# A Nanobody Against a Cytochrome c Domain: Mutations Across the Interface

## Target and site

The target was a cytochrome c domain-containing protein; domains of this family typically hold a heme group through a CXXCH motif.

Target sequence: MRQIVLLSALLAGMCSGAFAQSDAKTDLYTVKDGYKVDANTMKGFRTWRAAACDRCHGANQEGMVGPSLVASLKVLTKEEFIKTVRDGRLEKGMQSFGTSQQVMDNIDHLYAYLKGRSDGAITRSKVEEIPQ

Starting nanobody: QVQLVESGGGLVQAGGSLRLSCAASGAISDINAMTWFRQAPGKEREFVAAVNKDSSYKTYLPSVKGRFTISRDNAKNTVYLQMSSLKPEDTAVYYCGGAKRSGSDPYPSVYYWGQGTQVTVSS

In silico complex, binder last:
């Protein structure tokens, strides 16, 4: 009487691994399904849109006039990122955002969104807020 | 080395039009995006418009969208800014810029500036 064993092979570990790759949680952000983000990271996305950073960095942060932010944030520290956005780098074609209250009030959230894109945790440029 | 030279600025009444030109020379094969910026007295330089190498992508400062058109003539190595419905707040020095970007480089692009051309819009 050994017929019980047969379908245990169906449980062989197909399922769980696939969904884990879509979720991430760090001190900076929480991501579900690759495109749903916590409320603060959502403020970062709204700041990205409102400041129109895509005009120079591309809609998917791939670079155009300015460098790829997906690549740059692998090497920039948060402090270097904040300094660059605040002060600009006019000799490199980047204007200052230091007088923008919206950008400066949300700079940490902007960093979290862009860092999540650079880390690959956020898999699309357009995000949604995780439902409460 | 790349040199960018703007021309076509001047004095114009509100509602009027101007076309700015930016002629590029030197090692220009590496320039993949051309831009216009402007700077009013006492203000920081701000983005106005950009165009990529094949003109498949153009983007504008919201306050000028629908009034300004960027275009690029690669045969003449020249970028243009057609400005219409000009307003006094468009008064500034307009700078042409060019960005050399290499692939997925994480560092800022090599960037070239022109010397600027004055646009003055009287009310």
């Amino acid at each position: 009487m050994r017929q019980i064993v047969l379908l245990s092979a169906l449980l062989a570990g197909m399922c769980s691994g696939a969904f884990a790759q879509s979720d991430a949680k760090t001190d900076l952000y929480t991501v579900k399904d690759g495109y749903k983000v916590d409320a603060n990271t959502m403020k970062g996305f709204r700041t990205w849109r409102a400041a129109a950073c895509d005009r120079c960095h591309g809609a998917n942060q791939e670079g155009m006039v300015g460098p790829s932010l997906v690549a740059s944030l692998k090497v920039l520290t948060k402090e270097e990122f904040i300094k660059t956005v605040r002060d600009g780098r006019l000799e490199k074609g980047m204007q200052s955002f230091g007088t923008s209250q919206q950008v400066m009030d949300n700079i940490d959230h902007l960093y979290a969104y862009l860092k999540g894109r650079s880390d690959g945790a956020i898999t699309r440029s357009k995000v949604e807020e995780i439902p409460q | 080395q790349v040199q960018l030279v703007e021309s076509g600025g001047g004095l114009v009444q509100a509602g009027g039009s101007l076309r700015l030109s930016c002629a590029a020379s030197g090692a220009i094969s590496d320039i993949n995006a051309m831009t216009w910026f402007r700077q009013a007295p006492g203000k920081e330089r701000e983005f106005v418009a950009a165009v990529n190498k094949d003109s498949s992508y153009k983007t504008y400062l919201p306050s000028v969208k629908g009034r300004f058109t960027i275009s690029r003539d690669n045969a003449k190595n020249t970028v243009y800014l057609q400005m219409s419905s000009l307003k006094p707040e468009d008064t500034a020095v307009y700078y042409c810029g060019g960005a050399k970007r290499s692939g997925s480089d994480p560092y800022p692009s090599v960037y070239y500036w022109g010397q600027g051309t004055q646009v003055t819009v009287s009310s």

No complex was solved and no affinity was measured: the structures, and every effect on binding reported here, came from a structure prediction model and its scoring of the interface.

The site combined helical residues (R55, C56, A71, S72, L90, E91 and K92) with loops, chiefly G58 to S68 and G93 to T99. It offered a nonpolar patch at M64 and V65, an acidic residue at E62, a basic one at K92, and exposed backbone. In the starting nanobody, A33 and T35 of CDR1 and A99 of CDR3 sat against V65, while N52 and Y57 of CDR2 touched M64. The CDR3 residues R101, P106 and Y111 reached G63 and M64, A71 and V75, and K92 and G93, respectively. Framework residues F47 and W113 covered R55, C56 and L90.

## The CDR3 loop

The first variant combined P106R, S109T and Y111Q, and was predicted to diminish binding greatly, so the starting nanobody remained the best design so far. P106 had rested on A71 and V75, with a backbone H-bond to S72; Y111 had covered K92 and G93, and S109 had only grazed K92. The model gave no reliable placement for the mutated residues. A bulky, charged arginine may have suited the small nonpolar A71 poorly, but the three mutations cannot be separated.

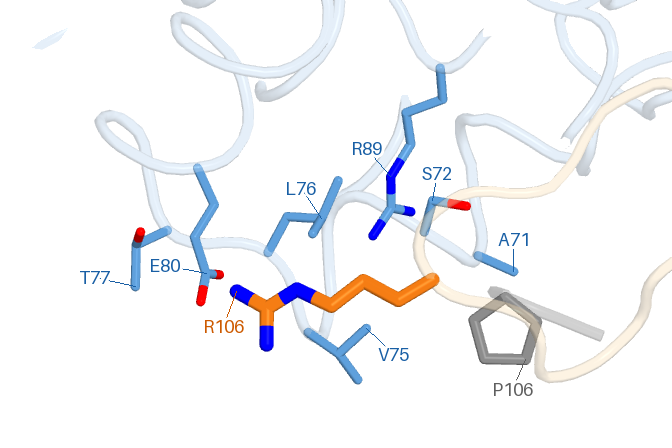
P106R laid onto the earlier design's pose, near A71, S72 and V75 of the target; the old side chain is gray, the new one orange and the target's residues blue. Dashes in these pictures mark polar contacts in a single prediction; the text follows the consensus of the predictions, so the two can differ.

R101I, tested alone, was also predicted to diminish binding greatly, and was not carried forward. R101 had lain against G63 and M64, whereas I101 had no dependable position in the model. The likely reason is that isoleucine is shorter, uncharged and unable to form side-chain H-bonds.

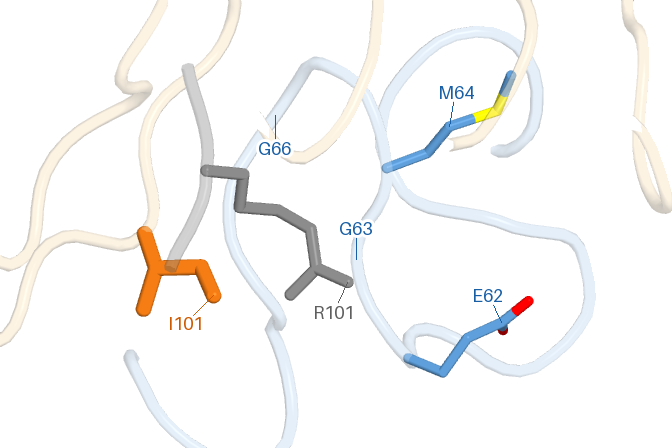
R101I beside E62, G63, M64 and G66 of the target.

The variant with D105S and Y111F was predicted to boost binding, and became the best design so far. Residue 105 made only light contact with P67 and S68 before and after, adding a slight touch on A71. F111 kept the contacts of Y111 with K92 and G93 and added V65. Phenylalanine is less polar than tyrosine, which may suit V65, although the contribution of D105S was not isolated.

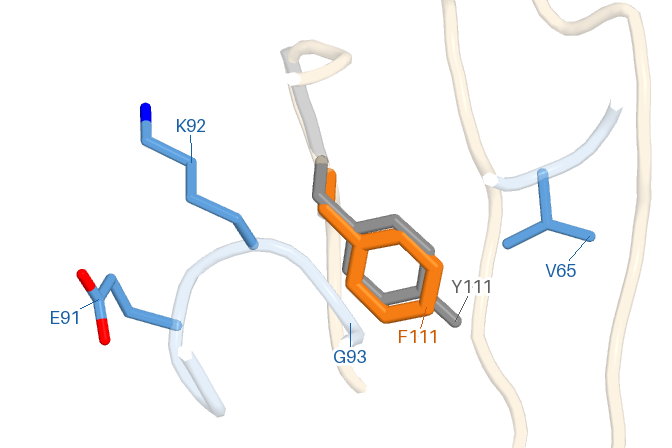
Y111F beside V65, E91, K92 and G93 of the target.

R101L, S104E and Y107L together were predicted to diminish binding greatly, leaving the best design so far unchanged. L101 still touched G63 and M64 but lost the side-chain H-bond that R101 had made to the backbone of M64. E104 grazed S68 and A71 much as S104 had, and L107 lost a light contact with P67. H-bonds from P106 to S72 and from S109 to V65 also disappeared. Leucine cannot replace arginine's H-bond, a probable part of the loss.

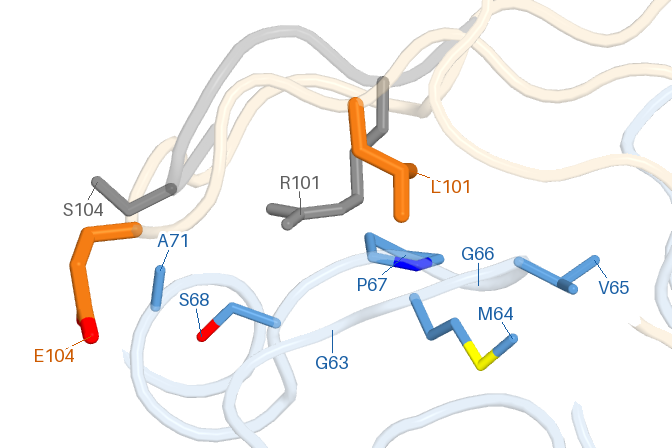
R101L and S104E near G63, M64, S68 and A71 of the target.

## CDR2 and its CDR3 neighbors

Y57R, a single mutation in CDR2, was predicted to boost binding by a large margin and became the best design so far. Y57 had packed against M64; R57 kept that contact and added a salt bridge with E62. The side chain of T59 also gained an H-bond to the backbone of R55, while F111 lost its contact with V65. The pairing of a positive arginine with a negative glutamate probably accounts for much of the predicted gain.

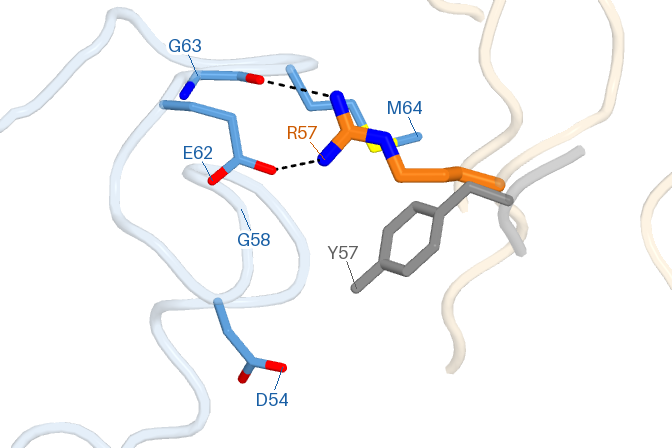
Y57R beside E62, G63 and M64 of the target.

The variant carrying G103S, P106V and F111D was predicted to diminish binding severely, and the best design so far stood. G103 had shared a backbone-backbone H-bond with S68, P106 had touched A71 and held S72 through its backbone, and F111 had covered K92 and G93. None of the replacements could be placed with confidence. Aspartate lacks phenylalanine's nonpolar aromatic surface, one possible reason among three simultaneous mutations.

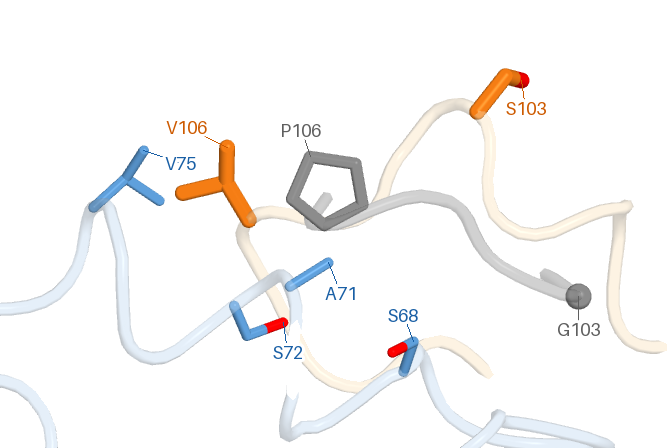
P106V and G103S laid onto the earlier design's pose, near S68, A71, S72 and V75 of the target.

R57Y, S104D and S109T, combined in one variant, were predicted to diminish binding greatly and were set aside. Y57 kept M64 but lost the salt bridge with E62, and T59 lost its H-bond to R55. D104 retained only a light touch on A71. There were gains as well: T109 formed a side-chain H-bond to the backbone of V65 and packed against G66, P106 reached V75, and F111 regained V65. Losing the charge pair with E62 may have outweighed them.

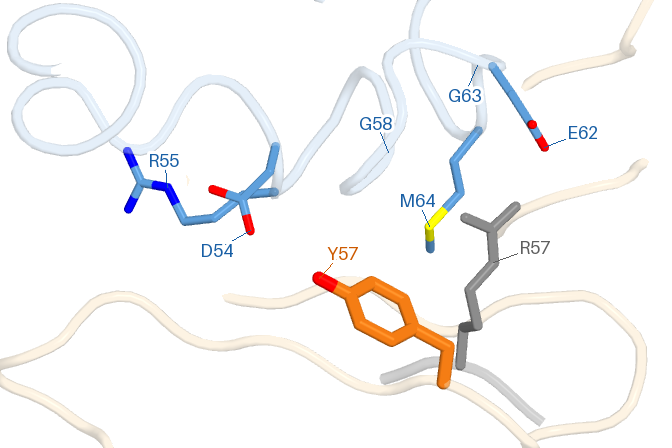
R57Y beside R55, E62, G63 and M64 of the target.

With R57L, S102D and P108A, predicted binding was essentially unchanged, and the best design so far was kept. L57 still packed against M64 but could not form the salt bridge. D102 lost the side-chain H-bond of S102 to the backbone of M64, A108 lost the contact of P108 with K92, and P106 lost its H-bond to S72. The only gain listed was a backbone H-bond from S109 to K92. These contacts do not explain why the prediction held steady; they do show that the salt bridge was not indispensable in every combination.

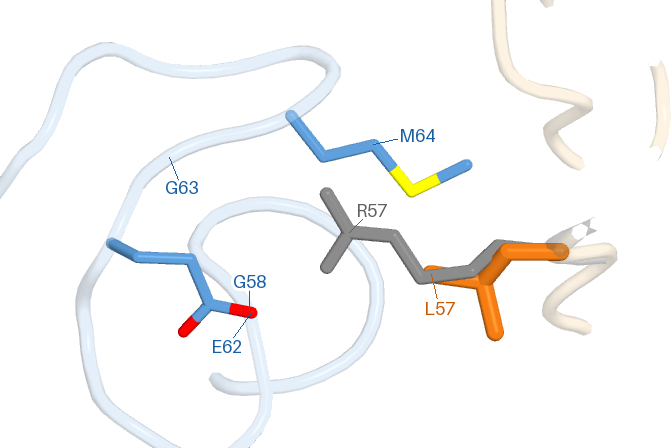
R57L beside G58, E62, G63 and M64 of the target.

G103R, P106G and F111R together were predicted to diminish binding greatly, so nothing was carried forward. All three positions lost their steady target contacts, including the backbone links to S68 and S72. The nanobody shifted on the target: F37 met G93 and Y107 met P67 and A71, while A33 lost V65 and W113 lost L90. Repulsion between R111 and the like-charged K92 may have contributed.

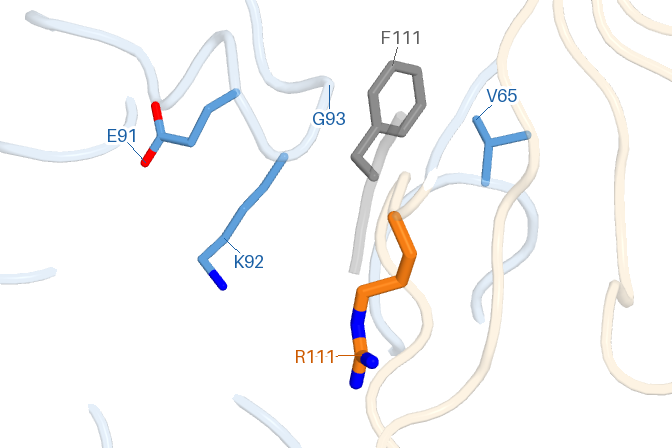
F111R beside V65, E91, K92 and G93 of the target.

The pair A50V and Y107F was predicted to diminish binding greatly, and the best design so far did not change. A50 had lightly touched M64 and V65; V50 packed firmly on M64. F107 kept a slight contact with P67 but lost the one with S72. F111 regained V65, yet A33 lost M64, and R57 lost both M64 and its salt bridge with E62. The larger valine may have displaced its neighbors around M64, though Y107F was not tested alone.

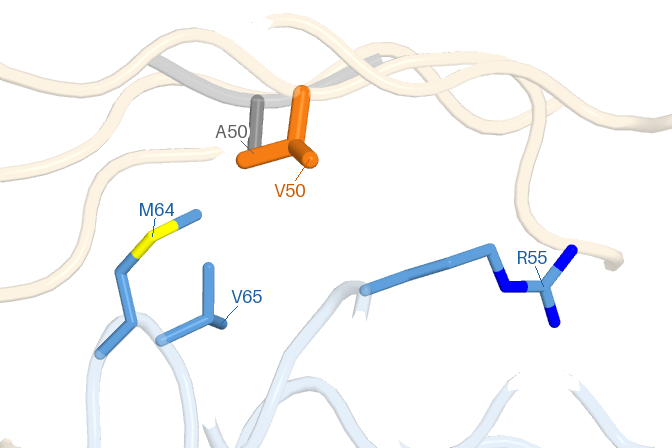
A50V beside R55, M64 and V65 of the target.

## CDR1, CDR2 and CDR3 around M64 and V65

A33H, R101H and Y107D together were predicted to boost binding, making this variant the best design so far. H33 retained the contacts of A33 with M64 and V65. Position 101 had no steady target contact before or after the change, and D107 kept only a light touch on P67. Elsewhere, E44 gained S96, T59 gained M64 and P62 gained A52. The contacts do not show which of the three mutations mattered.

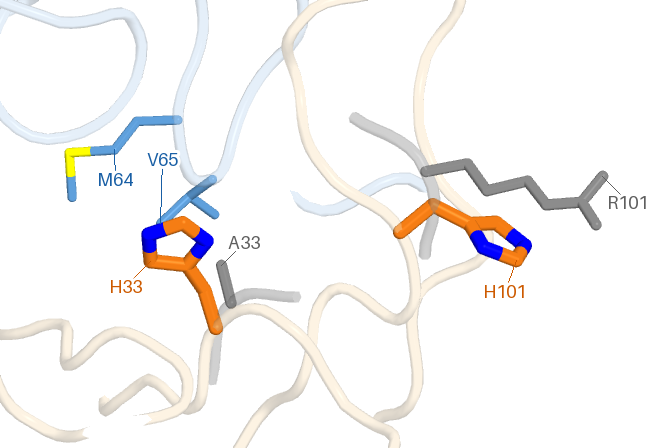
A33H and R101H near M64 and V65 of the target.

A50L, tested alone, was predicted to diminish binding clearly, though not drastically, and was not adopted. L50 packed against M64 and V65, where A50 had only brushed V65. In exchange, T35 and A99 both lost V65. The bulkier side chain probably crowded its neighbors, so more contact at one position did not mean a better interface.

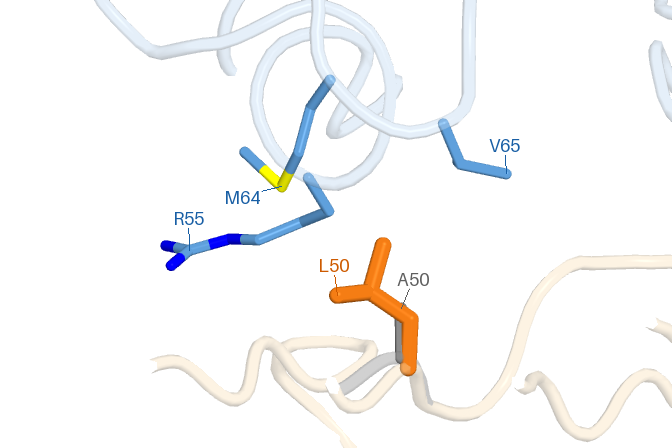
A50L beside R55, M64 and V65 of the target.

H33V, R57Y and F111N formed a variant predicted to diminish binding greatly, and the best design so far was retained. H33 had packed on M64 and V65, R57 had paired with E62, and F111 had covered K92 and G93; the model could not position their replacements dependably. Loss of the positive charge facing E62 is a plausible factor, but not an isolated one.

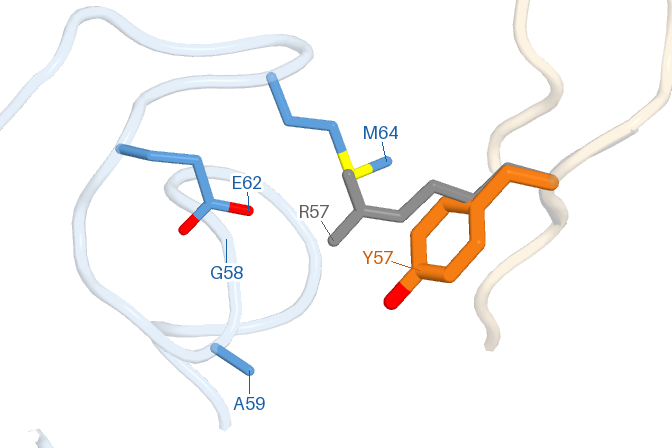
R57Y laid onto the earlier design's pose, near G58, A59, E62 and M64 of the target.

## CDR3 and the T59 contact

A99S with F111V was predicted to diminish binding greatly and was rejected. A99 had packed on V65 and F111 on K92 and G93, but neither new residue had a trustworthy placement. Serine is more polar than alanine, and valine lacks an aromatic ring; either change could have hurt.

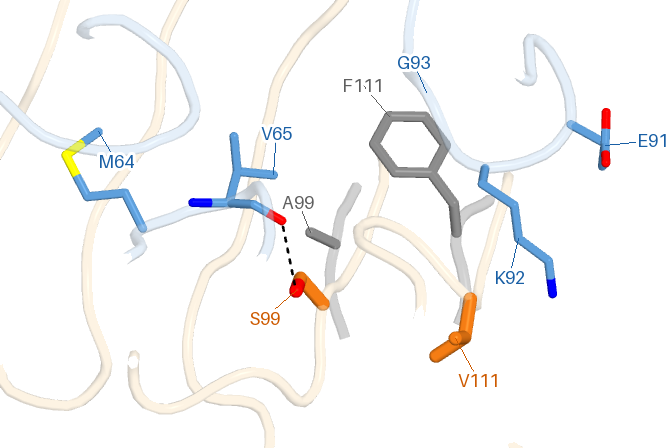
F111V and A99S near V65, K92 and G93 of the target.

A99V with F111Y was likewise predicted to diminish binding greatly, leaving the best design so far in place. The same contacts with V65, K92 and G93 were at stake, and again no firm placement emerged. Valine's extra bulk beside V65 may have been a problem, but the effect of F111Y cannot be separated from it.

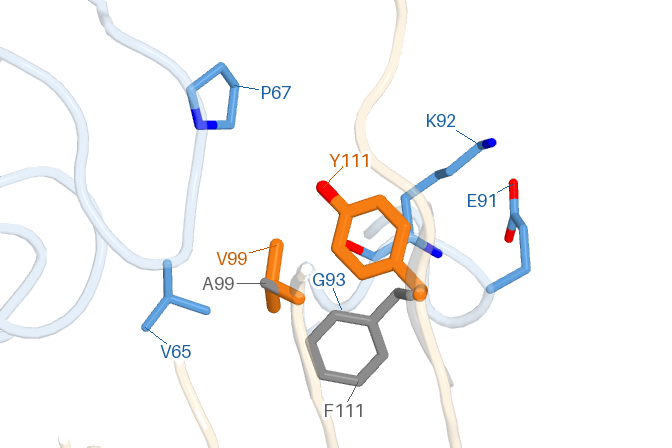
F111Y and A99V laid onto the earlier design's pose, near V65, P67, K92 and G93 of the target.

T59W, S102W and S104V in combination were predicted to diminish binding greatly, and were not kept. T59 had packed on R55 and M64 and made a side-chain H-bond to the backbone of R55. S102 had lightly touched M64, and S104 had done the same with E62 and S68. The new residues had no convincing position. Two large tryptophans replacing small polar residues probably fitted poorly.

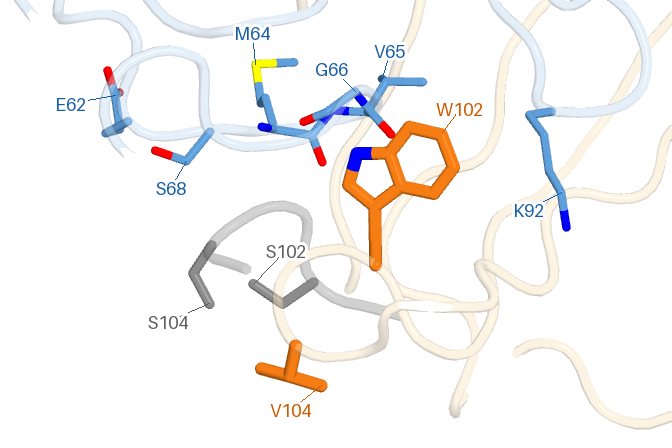
S102W and S104V laid onto the earlier design's pose, near E62, M64 and S68 of the target.

G103A with F111Y was predicted to diminish binding greatly, so the best design so far was unchanged. A103 touched G63 and kept its backbone-backbone H-bond with S68, but lost the one with M64. S105 lost its backbone-backbone H-bond with S68, and P106 lost A71. Y111 kept the contacts of F111 with K92 and G93. Even alanine's small side chain may have disturbed the backbone pairing here.

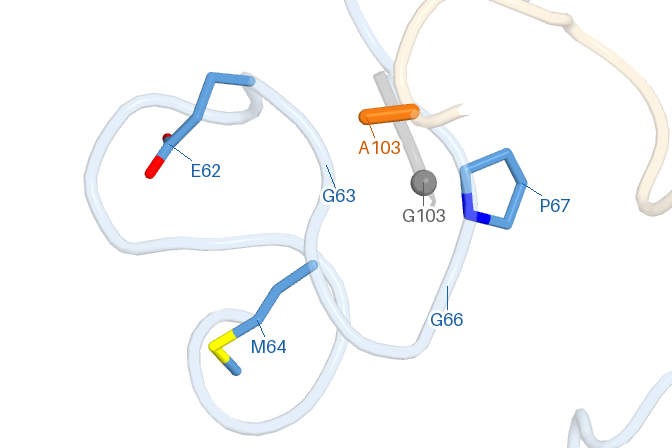
G103A beside E62, G63, M64 and P67 of the target.

## The complete interface

The overall best design was the variant that introduced A33H, R101H and Y107D, on top of D105S, Y111F and Y57R. Its binding was predicted to be far better than that of the starting nanobody, with a confidently modelled interface.

Final nanobody: QVQLVESGGGLVQAGGSLRLSCAASGAISDINHMTWFRQAPGKEREFVAAVNKDSSRKTYLPSVKGRFTISRDNAKNTVYLQMSSLKPEDTAVYYCGGAKHSGSSPDPSVFYWGQGTQVTVSS

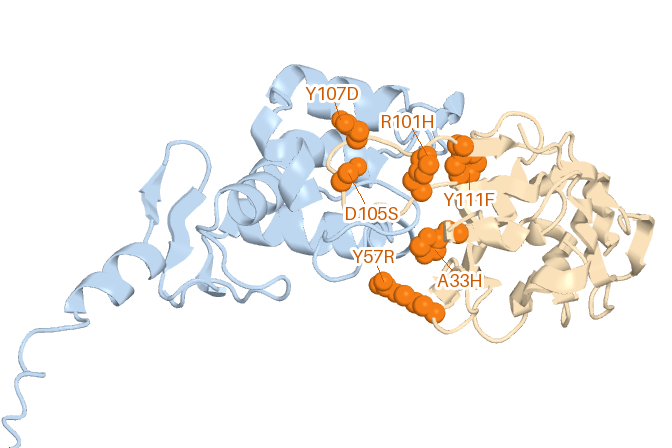
The whole final complex, with the target pale blue, the binder pale orange and the side chains that differ from the start as orange spheres.

## What this site asks of a binder

The predictions favor a positive side chain at position 57, close to E62. Y57R is the clearest lesson because it was tested alone, although the unchanged result with R57L in a combination shows that other arrangements can compensate.

Around M64 and V65, they favor a close but uncrowded fit. Alanine suited position 50: leucine alone was predicted to be worse, and valine failed alongside Y107F. Alanine also remained at position 99, where serine and valine appeared only in losing pairs. Histidine was accepted at position 33, but its own contribution is unknown.

Facing K92 and G93, the predictions favor an aromatic residue at position 111. Phenylalanine is present in the best design, while Q, D, R, N and V all appeared in losing combinations. Whether it truly surpasses tyrosine remains unsettled, since each swap between them came with another mutation.

G103 and P106 are best left alone: they support backbone H-bonds to M64, S68 and S72, and every variant that changed either was predicted to be far worse, though always with other mutations. At position 101, nonpolar I and L are best avoided, whereas histidine was tolerated in a winning combination. Small, polar T59 also merits keeping, with the caution that its replacement by tryptophan was never tested alone.